Scientist: The target is a cyclase family protein from Acidobacteriota: MPPQRLFAPLVVMDLSSHAHDHADYQVSMEDIAAWEKLNGAIPPGAVVMAYTGWCSRWNEPKAYRNADAKGAMHFPGYGEDAAKFLVEARQIVGLGIDTLSIDYGVSPNYPVHRFVLAHGVYQLENVANLNLVPATGAQVVVAPLKVEGGSGAPVRILALVH

The starting design is an 87-residue minibinder: RERRFEEFDRRFDRVAEEANRDPDNDPSGIRIVMLTAWIKFDPDDNWEALIEMMKEAIKALKEWAKENGVDLSELVEILREILRARQ

The two are predicted to dock like this:
Amino acid sequence: MPPQRLFAPLVVMDLSSHAHDHADYQVSMEDIAAWEKLNGAIPPGAVVMAYTGWCSRWNEPKAYRNADAKGAMHFPGYGEDAAKFLVEARQIVGLGIDTLSIDYGVSPNYPVHRFVLAHGVYQLENVANLNLVPATGAQVVVAPLKVEGGSGAPVRILALVH
Amino acid sequence: RERRFEEFDRRFDRVAEEANRDPDNDPSGIRIVMLTAWIKFDPDDNWEALIEMMKEAIKALKEWAKENGVDLSELVEILREILRARQ
């Protein structure tokens, strides 16, 4: 398993057409397979990002959280099998998404969170501007700006497109 | 209030702006896209492990820049200053 990296190859899966009108969308093994058919295998040590289009809601907090009457939030995330494949078969170092969580909003018990953390894969949430990054060929620099107690912190991420 | 980190953030913006001004005619040939995010590590996050990851990232970035003929010296210096501020 490649060591954790804050400078790594960057992969962006554009799933915005699949997630359109599907707030409970889960990134699937089919999504990954189709992406790799067009772009080649995800390299070991990559950071993988899903672009769902959800980031367009960022300036409307109610629409971004998308909570129903019971307070459950509906937004896309990764399916369990997809996340497991990326970690185990592609040896990624980071998993990101343009929504509030790598688990889809109504996911029970956060299975993707628990899995990737157990394997030392860092999570990037609320990612902006993924529509400006090509599917492959970019590098990413992950620069934590503040690291204090707790499980998350604001971070600056720079995609270097050569 | 994290004024030091906000200053680093502004410096990142400036580096990206300069790199993007004319990417086709820029000697570096690089475009920088700023992504805003929240990061989560293992709940047992080790401060020393994060520092080592940053050191490895700086080393790898310098090597990548050299191999690709791009000038990322300002970005490297910002990362080094962030690293120093945390040690």

How does it sit on the target?

Colleague: The structures and binding effects here all come from computational prediction, with nothing measured. The binder's strand, Arg31 to Lys40, pairs through backbone hydrogen bonds with the target stretches Gln123 to Ala128 and Ala153 to Val161. Its first helix lies over target Leu145 and Arg156, its second covers target Leu6 and Phe7, and its third reaches target Val141 and Pro144.

Scientist: With methionine in place of Thr36 in that strand, does the binder hold more tightly or more loosely?

Colleague: Neither; it is predicted to bind about as well. Both residues hydrogen bond to target Ala128 through the backbone, and the longer side chain finds no contact of its own. The starting design stays as the parent sequence, the best so far, on which the next variant is built.

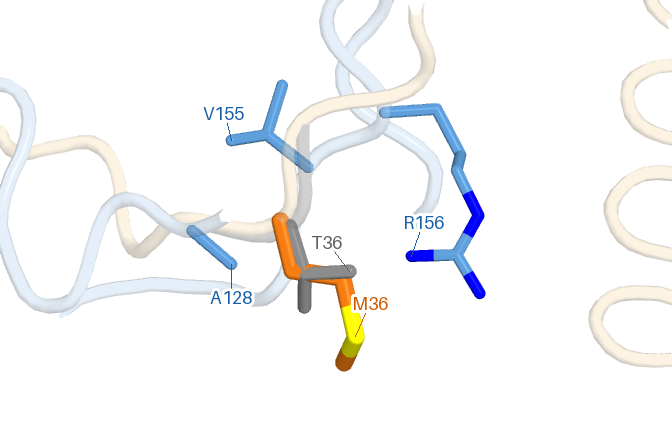
Methionine in place of Thr36 near target Ala128, Val155 and Arg156, with the old side chain gray, the new one orange and target residues blue. Each close-up shows one of several predicted models, with close polar atoms joined by dashes; the description keeps to bonds found in a majority of the models.

Scientist: Is the binder improved by isoleucine in place of Leu72?

Colleague: It appears not; predicted binding is much the same. This loop leucine only grazes target Leu160, and isoleucine, equally large and nonpolar, makes no lasting target contact. There seems to be little interface here to lose.

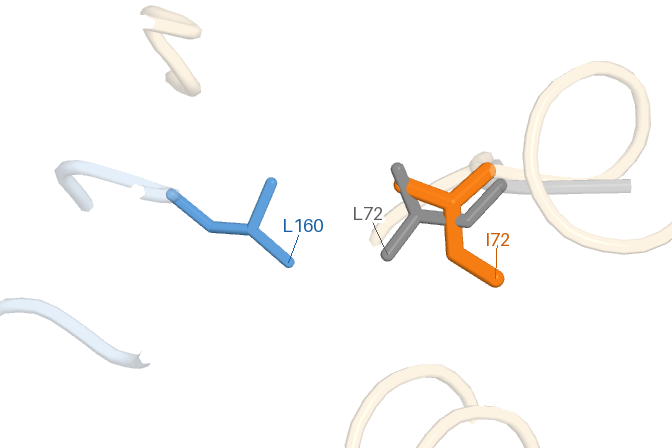
Isoleucine in place of Leu72, with target Leu160.

Scientist: True or false: histidine in place of Lys40 strengthens binding.

Colleague: False; modelled binding is essentially unchanged. At the strand's end, lysine forms a salt bridge with target Glu125 and a hydrogen bond with target His113. Histidine gives up both, but hydrogen bonds to that glutamate and keeps the backbone pairing with target Gln123, which may be enough to compensate.

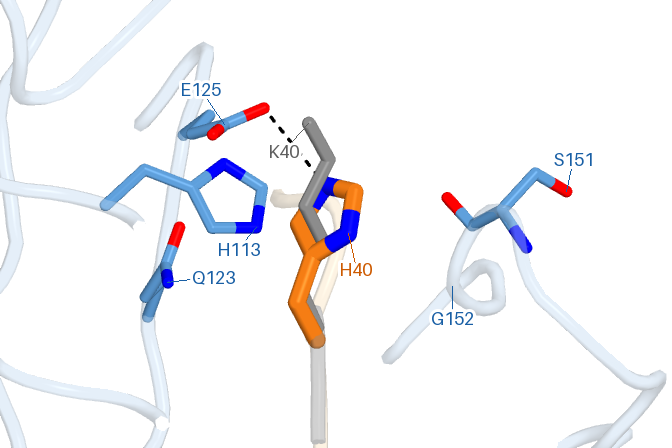
Histidine in place of Lys40, with target His113, Gln123 and Glu125.

Scientist: Does proline in place of Leu72 give better affinity than the parent sequence has?

Colleague: No, poorer predicted affinity. Proline has no stable contact with the target, and binder Leu61 loses its contact with target Val141. Proline restricts the backbone, so it may disturb how this loop positions the neighbouring helices.

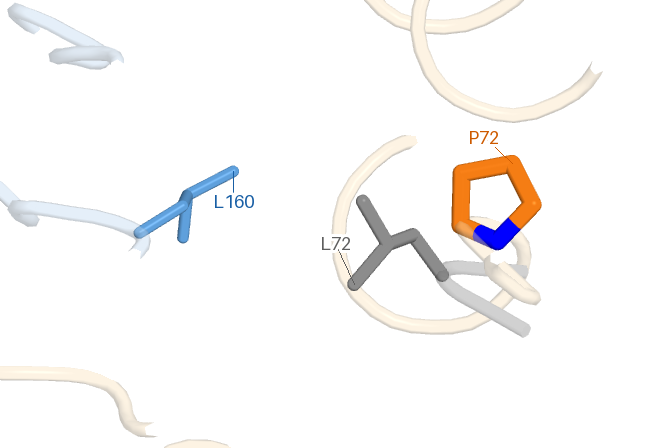
Proline in place of Leu72, with target Leu160.

Scientist: Does the variant with leucine in place of Gly29 bind more tightly or more loosely?

Colleague: Neither, according to the prediction. In the loop before the strand, glycine just brushes target Val161 and His162. Leucine only brushes that valine, so its added nonpolar surface apparently goes unused.

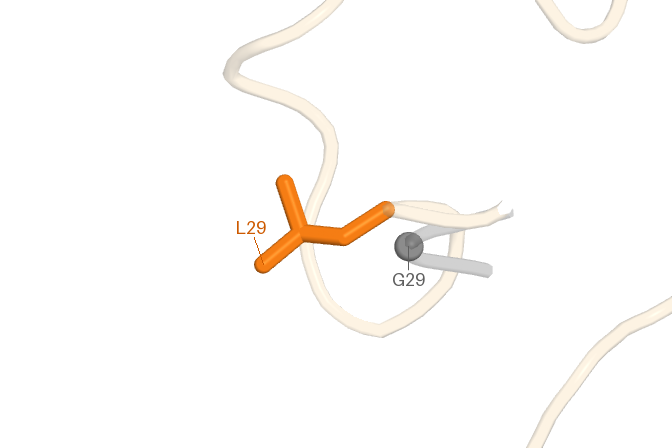
Leucine in place of Gly29, with no target residue near enough to be drawn.

Scientist: Is the binder improved by tyrosine in place of Arg86?

Colleague: It appears so; predicted binding improves. In the third helix, arginine hydrogen bonds to the backbone of target Pro144 and Leu145. Tyrosine keeps the first bond, rests against target Pro144 and Lys146, and adds a hydrogen bond from its own backbone to that lysine. An aromatic ring plausibly suits the proline ring and the lysine's hydrocarbon stem. Binder Trp47, Leu50 and Met54 also gain contacts, and Tyr86 joins the parent sequence.

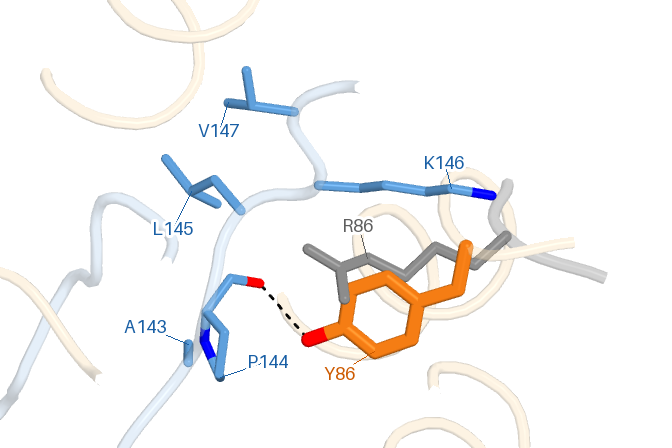
Tyrosine in place of Arg86, with target Pro144, Leu145 and Lys146.

Scientist: True or false: glycine in place of Ser28 strengthens binding.

Colleague: False; computed binding stays about level. This loop residue hydrogen bonds to target His162 through its backbone, which glycine also does without a side chain.

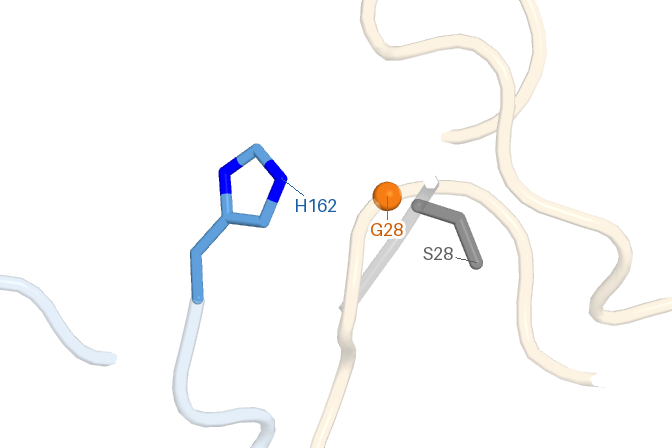
Glycine in place of Ser28, with target His162.

Scientist: Does lysine in place of Ile30 give better affinity?

Colleague: No, the expected affinity is poorer. Just before the strand, isoleucine lies against target Leu160. Lysine contacts target His162 instead, and binder Asn68 loses its hydrogen bond to that histidine. The cost may come from putting a charge beside a nonpolar patch, from disturbing that bond, or both.

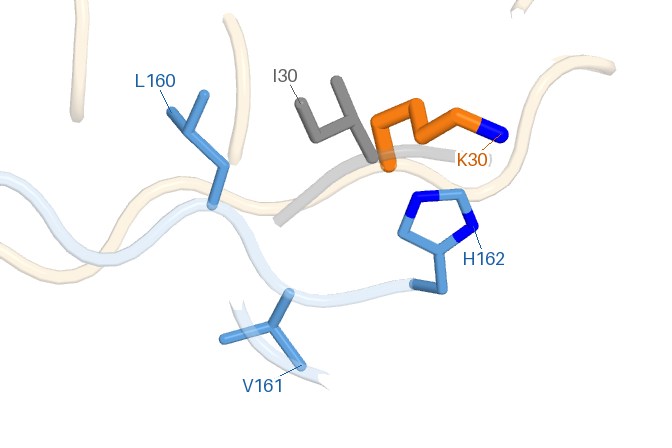
Lysine in place of Ile30, with target Leu160, Val161 and His162.

Scientist: Is binding tighter or looser with leucine in place of Met53?

Colleague: Neither; it is predicted to be about equal. From the second helix, both side chains touch target Gln4 and Leu6, so one nonpolar residue seems able to replace the other. Binder Trp38 and Ile39 lose some contact without evident cost.

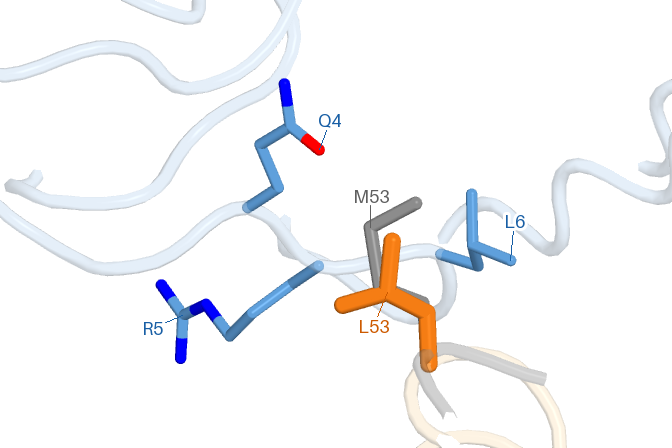
Leucine in place of Met53, with target Gln4, Arg5 and Leu6.

Scientist: Is the binder improved by serine in place of Ala60?

Colleague: It appears not; the prediction hardly changes. Both small side chains sit against target Phe7 from the second helix, and serine's hydroxyl gains no hydrogen bond to the target.

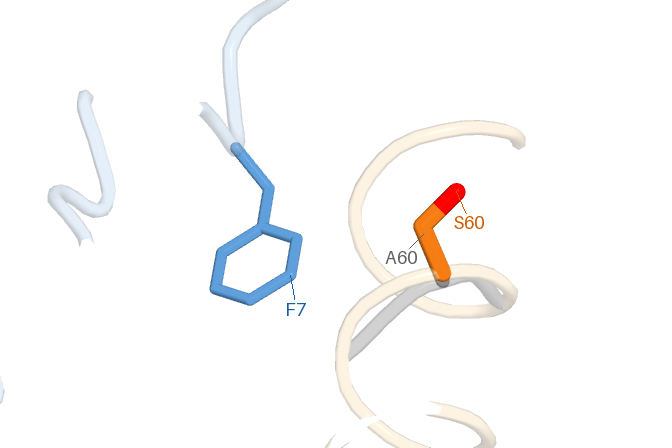
Serine in place of Ala60, with target Phe7.

Scientist: True or false: tyrosine in place of Leu72 strengthens binding.

Colleague: False; predicted binding gets weaker. Tyrosine makes fuller contact with target Leu160 than leucine does, so the local contacts don't explain it. With isoleucine tolerated and both proline and tyrosine unfavourable, this loop may prefer a medium-sized aliphatic residue for its own shape.

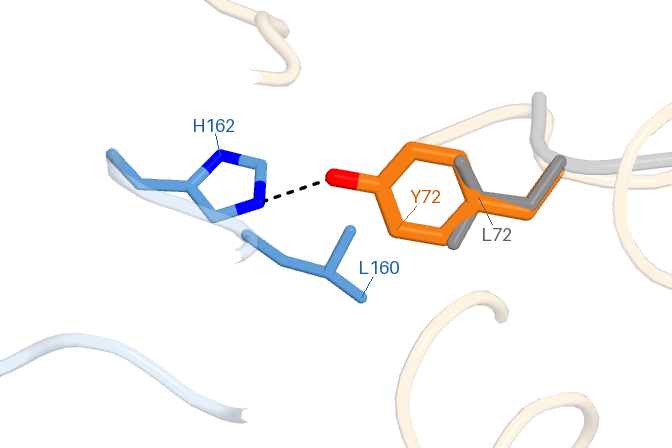
Tyrosine in place of Leu72, with target Leu160 and His162.

Scientist: Does glutamate in place of Val33 give better affinity than the parent sequence has?

Colleague: No, about equal computed affinity. Valine touches target Leu132 and Val133 from the strand. Glutamate retains only the leucine contact, but the backbone pairing with target Ala159 survives, perhaps explaining why a charge is tolerated.

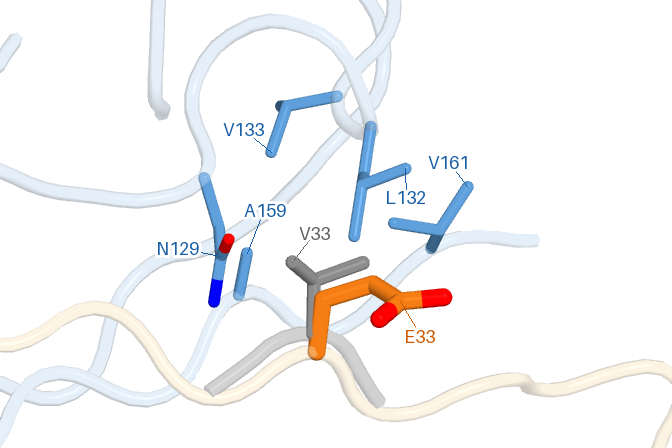
Glutamate in place of Val33, with target Leu132, Val133 and Ala159.

Scientist: Does the variant with methionine in place of Leu35 bind more tightly or more loosely?

Colleague: Far more tightly, in the prediction. Midway along the strand, leucine contacts target Val127, Asn129 and Ile157 and pairs with that isoleucine's backbone. Methionine keeps all of this and also reaches target Ala128, Val133 and Ala159. Its longer, flexible, unbranched side chain probably fills this largely nonpolar pocket more completely. Met35 is carried forward alongside Tyr86.

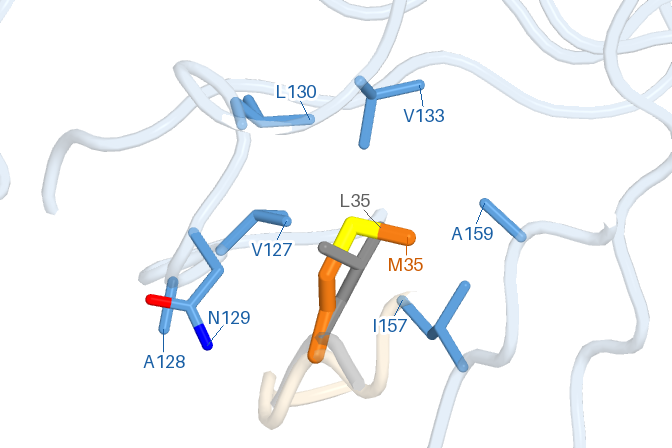
Methionine in place of Leu35, with target Val127, Ala128, Asn129, Val133, Ile157 and Ala159.

Scientist: Is this new parent sequence improved by arginine in place of Trp38?

Colleague: It appears not; modelled binding is similar. Tryptophan covers target Gly152, Ala153 and Pro154, whereas arginine touches only the alanine. Both pair with the backbone of target Glu125, suggesting that the large ring is dispensable at this strand position.

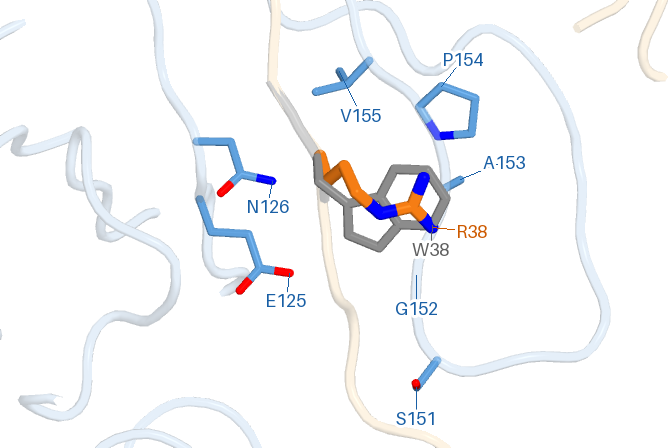
Arginine in place of Trp38, with target Glu125, Gly152, Ala153 and Pro154.

Scientist: True or false: alanine in place of Asp9 strengthens binding.

Colleague: False; binding is predicted to weaken. Aspartate, in the first helix, forms a salt bridge with target Arg156. Alanine is short and uncharged, and scarcely reaches that arginine or target Leu145. Other contacts shift too, but the lost charge pair is the likeliest cause.

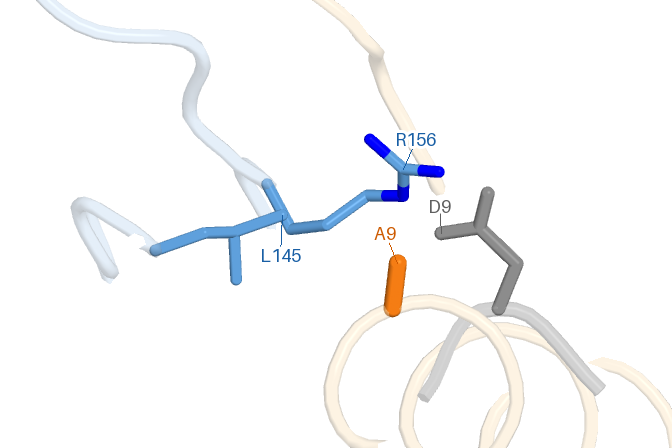
Alanine in place of Asp9, with target Leu145 and Arg156.

Scientist: Does leucine in place of Tyr86 give better affinity?

Colleague: No, poorer predicted affinity. Leucine touches target Lys146 but loses tyrosine's packing against target Pro144 and the hydrogen bonds to both. Arginine offered hydrogen bonds and leucine offers packing, so tyrosine's advantage may lie in supplying the two together.

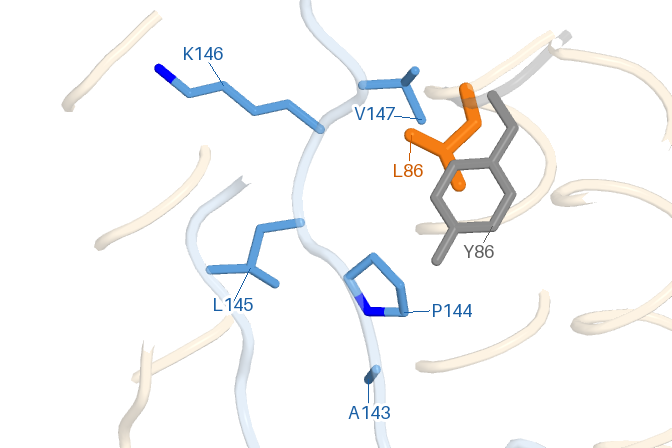
Leucine in place of Tyr86, with target Pro144, Leu145 and Lys146.

Scientist: Is binding tighter or looser with serine in place of Arg31?

Colleague: Neither; it is expected to be about the same. At the strand's start, serine loses arginine's hydrogen bond to the backbone of target Leu132 and its packing against target Val161. Backbone pairing with that valine persists and may matter more.

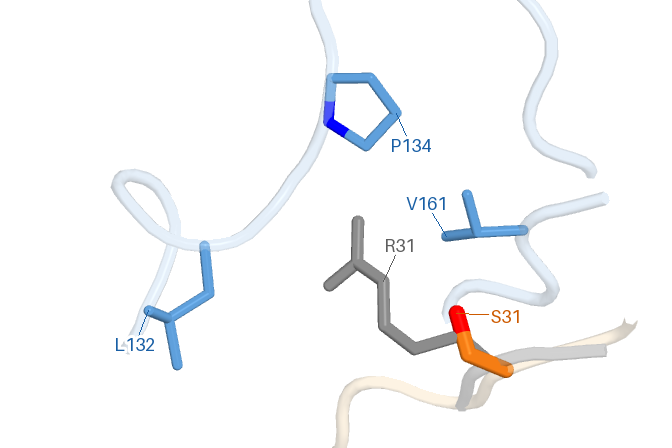
Serine in place of Arg31, with target Leu132, Pro134 and Val161.

Scientist: Is the binder improved by tyrosine in place of Phe41?

Colleague: It appears not; predicted binding holds steady. In the loop after the strand, either ring leans on target Tyr122, and the added hydroxyl finds no partner on the target.

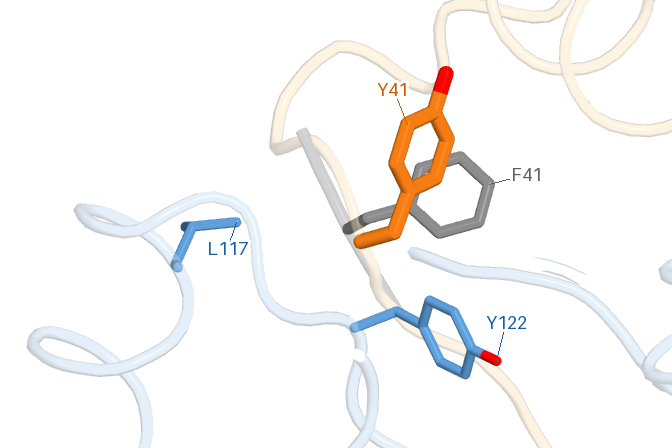
Tyrosine in place of Phe41, with target Leu117 and Tyr122.

Scientist: Which design is best overall?

Colleague: The one with methionine in place of Leu35 and tyrosine in place of Arg86. Its interface is confidently modelled, and it is predicted to bind far better than the starting design.

Its sequence is: RERRFEEFDRRFDRVAEEANRDPDNDPSGIRIVMMTAWIKFDPDDNWEALIEMMKEAIKALKEWAKENGVDLSELVEILREILRAYQ

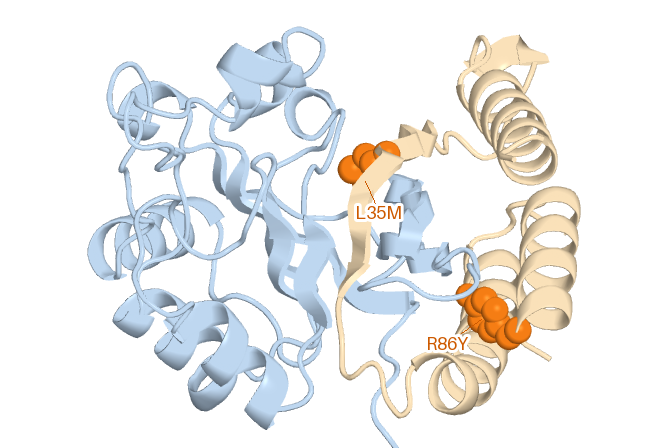
The whole final complex, with the target pale blue, the binder pale orange, and the substituted Met35 and Tyr86 side chains as orange spheres.

Scientist: What does this target want from a binder?

Colleague: The predictions favor a backbone-paired strand supported by helices, with three binder side chains standing out. Position 35 does best with long, flexible methionine reaching the pocket around target Val127, Val133, Ile157 and Ala159. Position 86 favors tyrosine, which both covers target Pro144 and hydrogen bonds to it. Position 9 favors keeping the acidic aspartate opposite target Arg156.

The substitutions at binder positions 28, 31, 33, 36, 38 and 40 preserve backbone hydrogen bonds and change predicted binding little, as do the conservative ones at 41, 53 and 60. The predictions argue against lysine at binder position 30, proline or tyrosine at 72, removing the acid at 9, and trading the tyrosine at 86 for a side chain that offers only packing.